Designing a minibinder against a DUF3920 family protein

The target is a DUF3920 family protein from Bacillaceae.

Target sequence: MSLSQVLQKRIIFHQYKNWYVLDDEFYWDIKTLYNTIFKYLDSNFNIPVIFCSIRQANKIICDLGDEEDEYLRFASGIYWRELKIIFIFRFSEYIPLIETLFHEFRHVMQDFNPDFRHHFECDKKLPYLERTTEIDAFQFAKEKTNEYLASESYKKVDL

Starting binder: GKGLFNGDFHVHPGPGFMKVAQFYSEHKDKSPEKFFELAAELYKQFDSLEDFAMMLEIQAIDNKDENLKEATEMIKKKFGQ

Here is the predicted structure of the unmutated complex.
Amino acid sequence: MSLSQVLQKRIIFHQYKNWYVLDDEFYWDIKTLYNTIFKYLDSNFNIPVIFCSIRQANKIICDLGDEEDEYLRFASGIYWRELKIIFIFRFSEYIPLIETLFHEFRHVMQDFNPDFRHHFECDKKLPYLERTTEIDAFQFAKEKTNEYLASESYKKVDL
Amino acid sequence: GKGLFNGDFHVHPGPGFMKVAQFYSEHKDKSPEKFFELAAELYKQFDSLEDFAMMLEIQAIDNKDENLKEATEMIKKKFGQ
């Protein structure tokens, strides 16, 4: 079953390009968020992004042929590498949301970069937060979030 | 189960999980008595003992800490049925 077929079964409150809002507690402007994220990325990746609850994500995961994961409720977001789908679970605060999106898109960048592929095998033996791919994603997300914050600070100060 | 950290999901952990991960990293070498004394203090920042225990369990699995895994599983069973 394709993601498109799975999404047809869901209420989509907002959509912009391949970004989907399935949770009515998401109150951000999705077009503005999309343009903000891609302003800081080198490429426009055609990866679906789904803003949803953990329960909705687990139903979609099951419909796509995988198992529910009880630990997902401790995540802010995930990149599902096999199917190339991003889920975002925490979006009440804008800056953490932006940081999560940068983190997940860094994993997309790693996935499409041959120079990173050998790190995935080496990293399997390390604790999660010690993995080269995760250290890289945390650093990238911090750097891009700080660039965004610096730009916003100048705008607010300048009035 | 699969855990957050098997190789197909690339995860941005939530802030509560990051507190538990940092706590584990800072205190894993202390005596069990001291570790759980400090863990009880950290738990005060969390709404659910079951969730807190599960986040510690993820650390135990990820770091191959079998003693901690057994301790957190016992807490989960007693608290979560």

All structures and binding outcomes here come from computer prediction, not laboratory measurement.

Problem: Which is predicted to bind more tightly, the M54W candidate or the starting binder?

Solution: The starting binder, which remains the current lead. In the binder's third helix, tryptophan meets the same target residues as Met54: Glu70, Tyr71, Arg73 and Phe74. Meanwhile binder Met18 loses target Leu129. The rigid ring may fit less comfortably than flexible methionine.

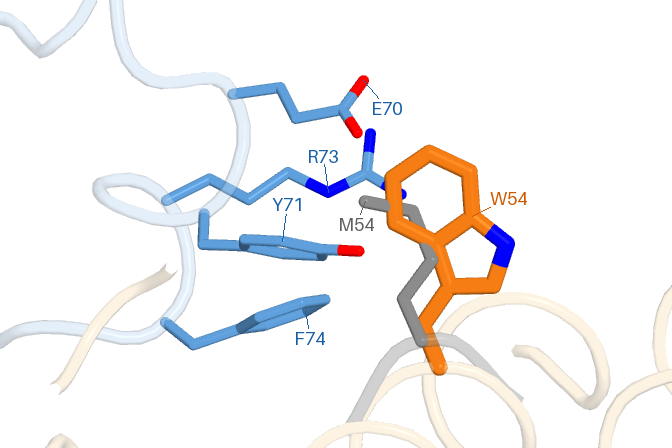
M54W beside Glu70, Tyr71, Arg73 and Phe74, with the old side chain gray, the new one orange and target residues blue. Throughout, dashed lines are the polar contacts of just the one model drawn; only those that persist from model to model count as bonds in the text.

Problem: How does L4Y look for binding?

Solution: Poor; predicted binding deteriorates. Leu4, in the binder's opening loop, rests against target Tyr71 and Leu72, while tyrosine keeps only Tyr71. Binder Asp8 gains a salt bridge to target Lys124, but binder Phe9, Met54 and Asp62 lose packing, suggesting that the larger ring unsettles the fit.

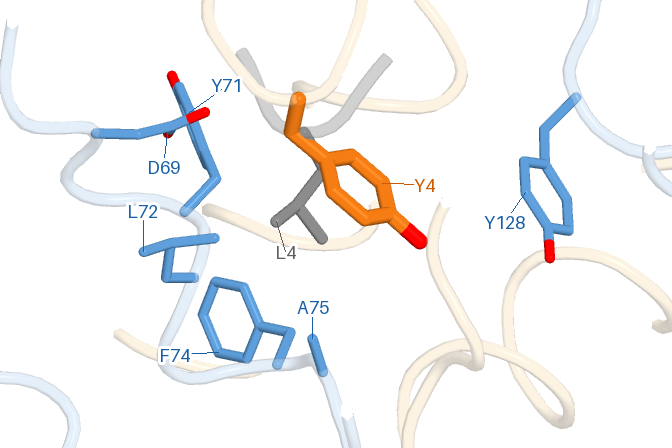
L4Y with target Tyr71, Leu72 and nearby residues.

Problem: Keep, cut or indifferent: M55F/E57D?

Solution: Cut; predicted binding worsens greatly. In the current lead's third helix, Met55 lies against target Phe74 and Glu57 hydrogen-bonds to target Tyr71. The candidate cannot be placed reliably on the target, so its contacts are unknown and neither change can be singled out.

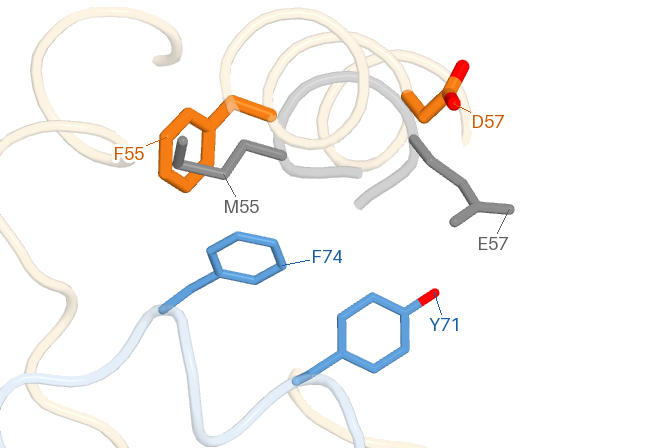
M55F/E57D with target Tyr71 and Phe74.

Problem: Following G14T, how does the binder compare with the current lead?

Solution: It is predicted to bind better and becomes the current lead. Binder Gly14, just past the strand, offers only a backbone hydrogen bond to target Phe74. Threonine preserves that bond and nestles against target Phe74, Ala75 and Arg90, probably filling space that glycine leaves empty.

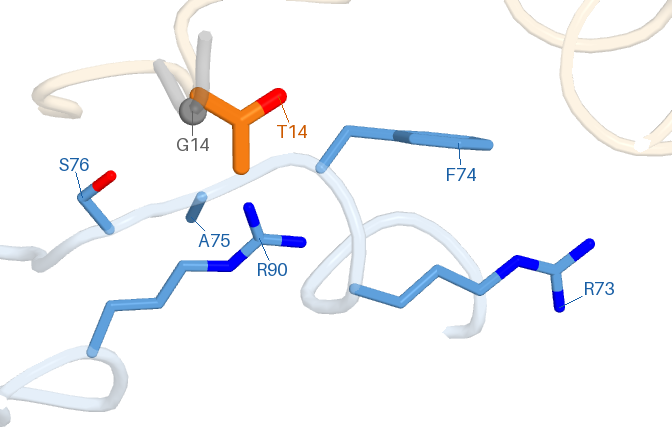
G14T with target Phe74, Ala75 and Arg90.

Problem: Good or bad for binding: D8E/H10E?

Solution: Good, by prediction; both changes join G14T in the current lead. On the binder's strand, Glu10 retains histidine's backbone pairing with target Tyr79 and its packing with Tyr79, His107 and Phe120. It adds a salt bridge to target Arg81, despite approaching the acidic Glu134. In the preceding loop, Glu8 gives up aspartate's bridge to Arg81 and hydrogen-bonds to target Trp80. Either change, or both, could supply the gain.

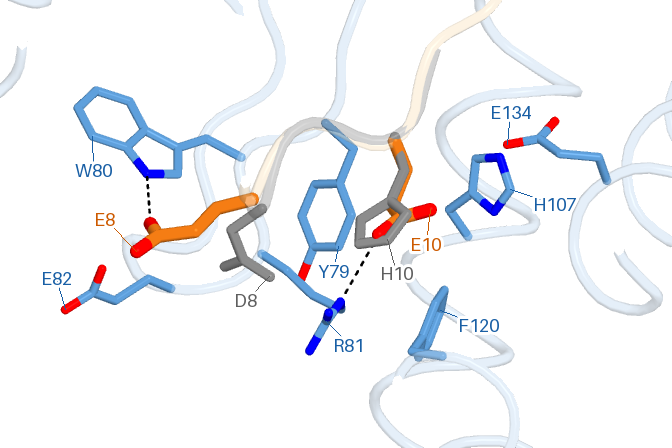
D8E/H10E with target Tyr79, Trp80, Arg81, His107 and Phe120.

Problem: Which is expected to bind more tightly, the F9V/E10D candidate or the current lead?

Solution: The current lead. Binder Phe9, just before the strand, spans a hydrophobic patch of target Ile61, Leu72, Ile78 and Trp80; valine reaches only Ile78 and Trp80. Binder Asp10 keeps the Arg81 salt bridge but no longer packs with target Tyr79 or Phe120. Either shortening could be responsible.

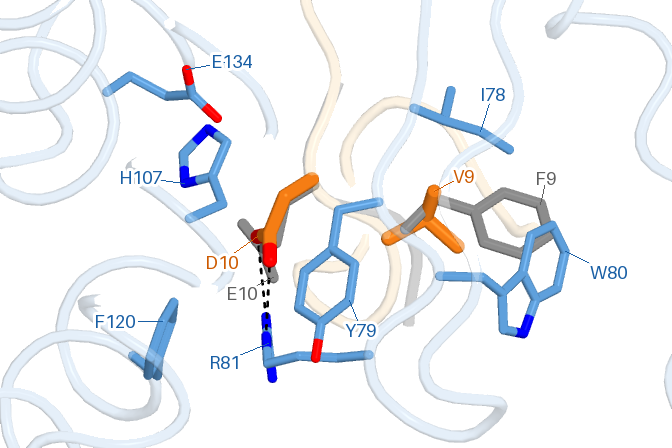
F9V/E10D with target Ile78, Tyr79, Trp80, Arg81 and Phe120.

Problem: How does H12N/D62H look for binding?

Solution: Very poor; predicted binding falls sharply. On the binder's strand, Asn12 preserves histidine's hydrogen bonds but loses target Phe138. In the third helix, Asp62 lies against target Pro127 and Tyr128, hydrogen-bonds to the Tyr128 backbone and forms a salt bridge with Arg131; histidine merely grazes Arg131. Losing that acidic anchor plausibly hurts, though the two effects cannot be separated.

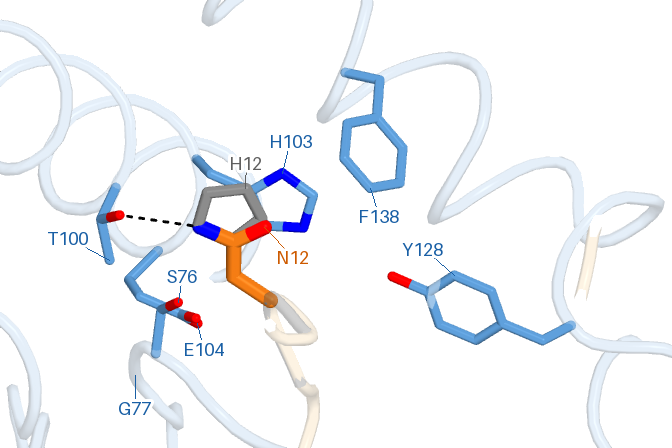
H12N with target Thr100, His103, Glu104 and Phe138.

Problem: What is the call on F5D/D51M: keep, cut or indifferent?

Solution: Cut; modelled binding is far weaker. Binder Phe5, in the opening loop, sits against target Tyr128 and makes a backbone hydrogen bond to Arg131; aspartate loses both. In the third helix, Met51 still touches target Phe74 but cannot reproduce Asp51's salt bridge to target Arg73. Lost aromatic packing and lost charge pairing may each contribute.

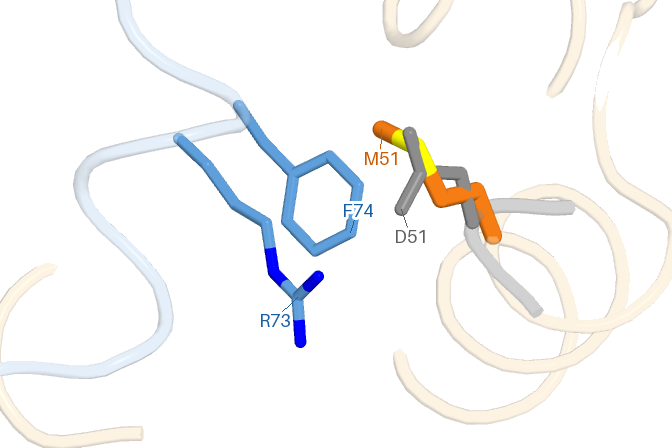
D51M with target Arg73 and Phe74.

Problem: After G1L/I58F, how does binding compare with the current lead's?

Solution: It is predicted to be worse. The binder's first residue has no stable target contact as glycine or leucine. In the third helix, Ile58 touches both target Tyr71 and Phe74, whereas phenylalanine keeps only Tyr71, and binder Asp62 loses packing with target Tyr128. A poorly fitting ring at 58 is the likelier cause, though it is not tested alone.

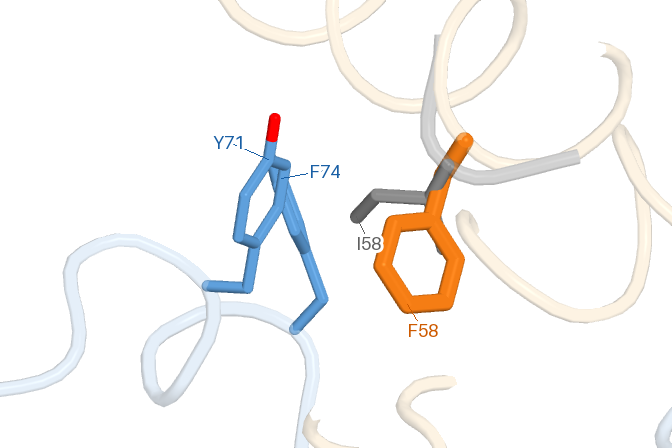
I58F with target Tyr71 and Phe74.

Problem: Is F9V/E10Y good or bad for binding?

Solution: Very bad, in the prediction. Binder Val9 again falls short of target Ile61 and Leu72. Binder Tyr10 keeps the backbone pairing and lies against target Tyr79, Arg81, His107 and Phe120, but forms no salt bridge. The drop exceeds that with F9V/E10D, suggesting that an acid suits this spot beside Arg81 better than a neutral ring.

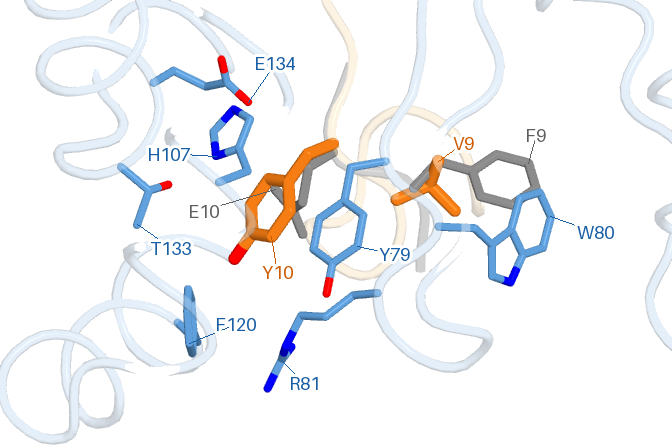
F9V/E10Y with target Tyr79, Trp80, Arg81, His107 and Phe120.

Problem: Which should bind more tightly, the E8L candidate or the current lead?

Solution: Neither; they look equivalent in the model, so Glu8 stays. Leucine rests against target Trp80, giving up hydrogen bonds to Trp80 and the Arg81 backbone but removing a negative charge near target Asp66 and Glu82. These effects may cancel.

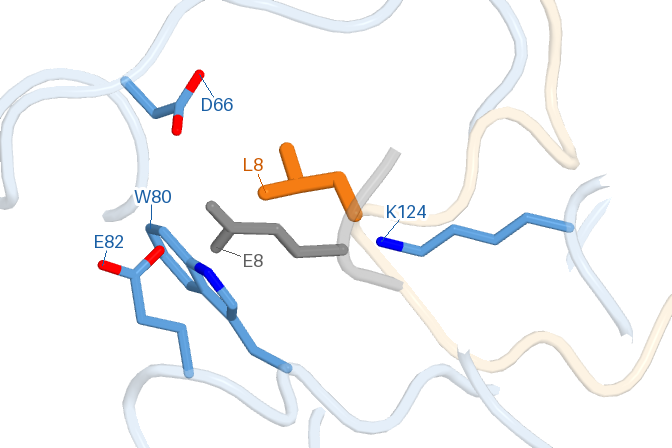
E8L with target Asp66, Trp80 and Glu82.

Problem: How does E10D alone look?

Solution: Unremarkable; predicted binding is about the same, and Glu10 stays. Aspartate loses packing with target Tyr79 and Phe120 but keeps the backbone pairing and the Arg81 salt bridge. Charge seems to matter more than length here, which points to F9V as the main cost in F9V/E10D.

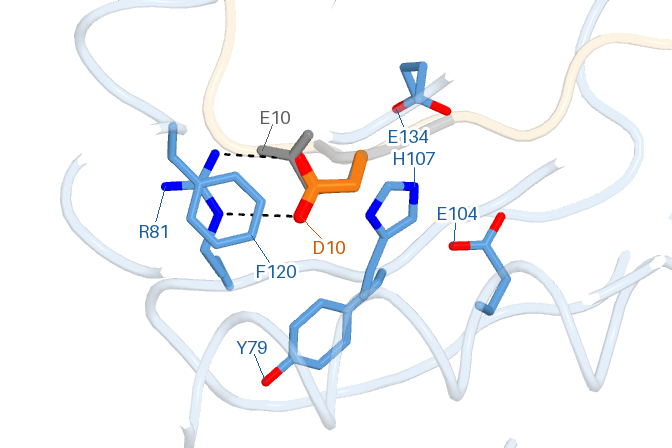
E10D with target Tyr79, Arg81, His107 and Phe120.

Problem: Keep, cut or indifferent: K2S/G3S?

Solution: Indifferent; computed binding is flat, and the current lead stands. Binder position 2 trades a salt bridge with target Asp66 for a backbone hydrogen bond to target Tyr71. Position 3 only brushes the target as either residue. The tip of this loop appears tolerant.

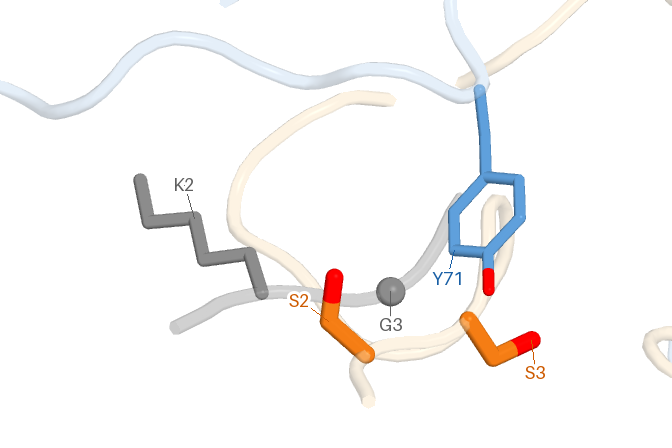
K2S/G3S near target Tyr71, with the old binder overlaid on the new pose.

Problem: Following F17L, how does the binder compare with the current lead?

Solution: It is expected to bind better, and F17L is carried forward. In the binder's first helix, both side chains touch target Phe74. Elsewhere, binder Glu57 regains its hydrogen bond to target Tyr71, while binder Val11 loses target Ile78. The smaller leucine may let its neighbors settle, but the contacts do not clearly explain the gain.

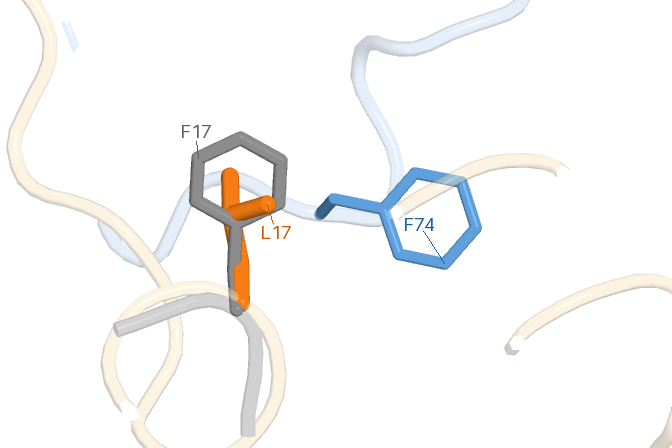
F17L beside target Phe74.

Problem: Good or bad for binding: G3I?

Solution: Neither, as modelled, so Gly3 stays. Isoleucine turns a glancing contact with target Tyr71 into real packing, and binder Lys76 gains a hydrogen bond to that tyrosine. The added contacts bring no evident benefit, consistent with a tolerant loop tip.

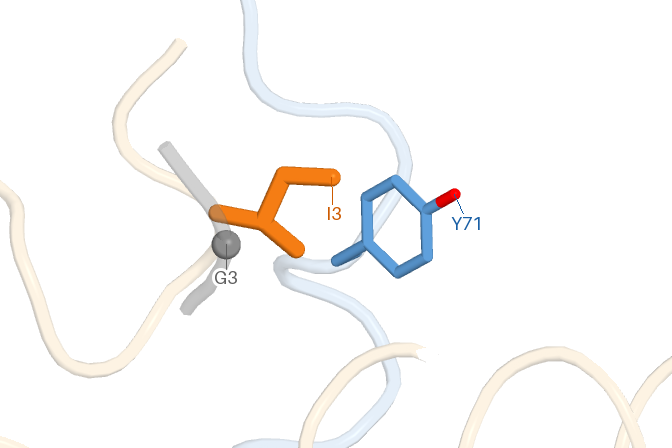
G3I beside target Tyr71.

Problem: Which is predicted to bind more tightly, the P15I candidate or the current lead?

Solution: Neither; they look alike, and Pro15 stays. At the start of the binder's first helix, proline only skims target Ser76 and Arg90, and isoleucine makes no lasting contact. Binder Gly7 and Glu10 lose their links to target Lys124 without apparent cost.

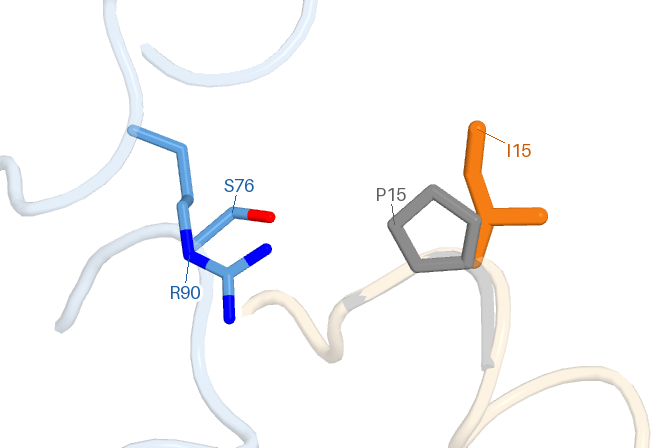
P15I near target Ser76 and Arg90.

The best design overall carries D8E, H10E, G14T and F17L. It has a confidently modelled interface and is predicted to bind far better than the starting binder.

Final binder: GKGLFNGEFEVHPTPGLMKVAQFYSEHKDKSPEKFFELAAELYKQFDSLEDFAMMLEIQAIDNKDENLKEATEMIKKKFGQ

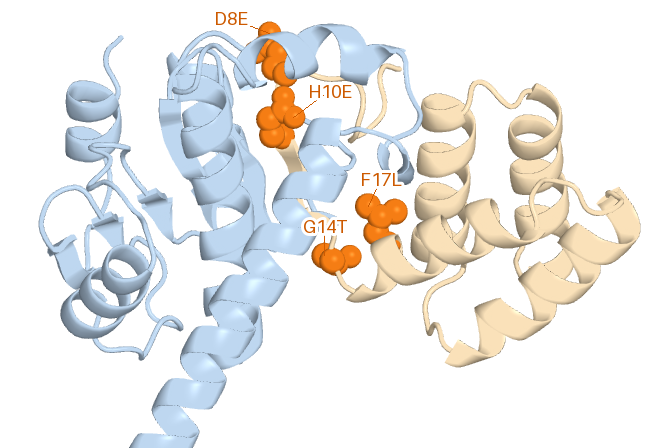
The final complex, with the target pale blue, the binder pale orange and changed side chains as orange spheres.

What does this target want? The predictions favor a binder strand whose backbone pairs with target Ser76, Gly77 and Tyr79. Along it, they favor an acid at binder position 10 facing target Arg81, preceded by a large hydrophobic Phe9 and followed by threonine at 14. Around target Tyr71, Leu72 and Phe74, they favor aliphatic side chains: binder Leu4, Leu17, Met54, Met55 and Ile58. Candidates placing aromatic rings at these positions fare worse, although those at 55 and 58 come with second changes.

On evidence from paired changes, the predictions also favor retaining binder Phe5 against target Tyr128, His12 against Phe138, and Asp51 and Asp62 opposite Arg73 and Arg131. Binder positions 2, 3, 8 and 15 tolerate the changes tried. The moves to avoid, according to the models, are shrinking Phe9, removing the acids that pair with target arginines, and crowding Tyr71 and Phe74 with bulky rings.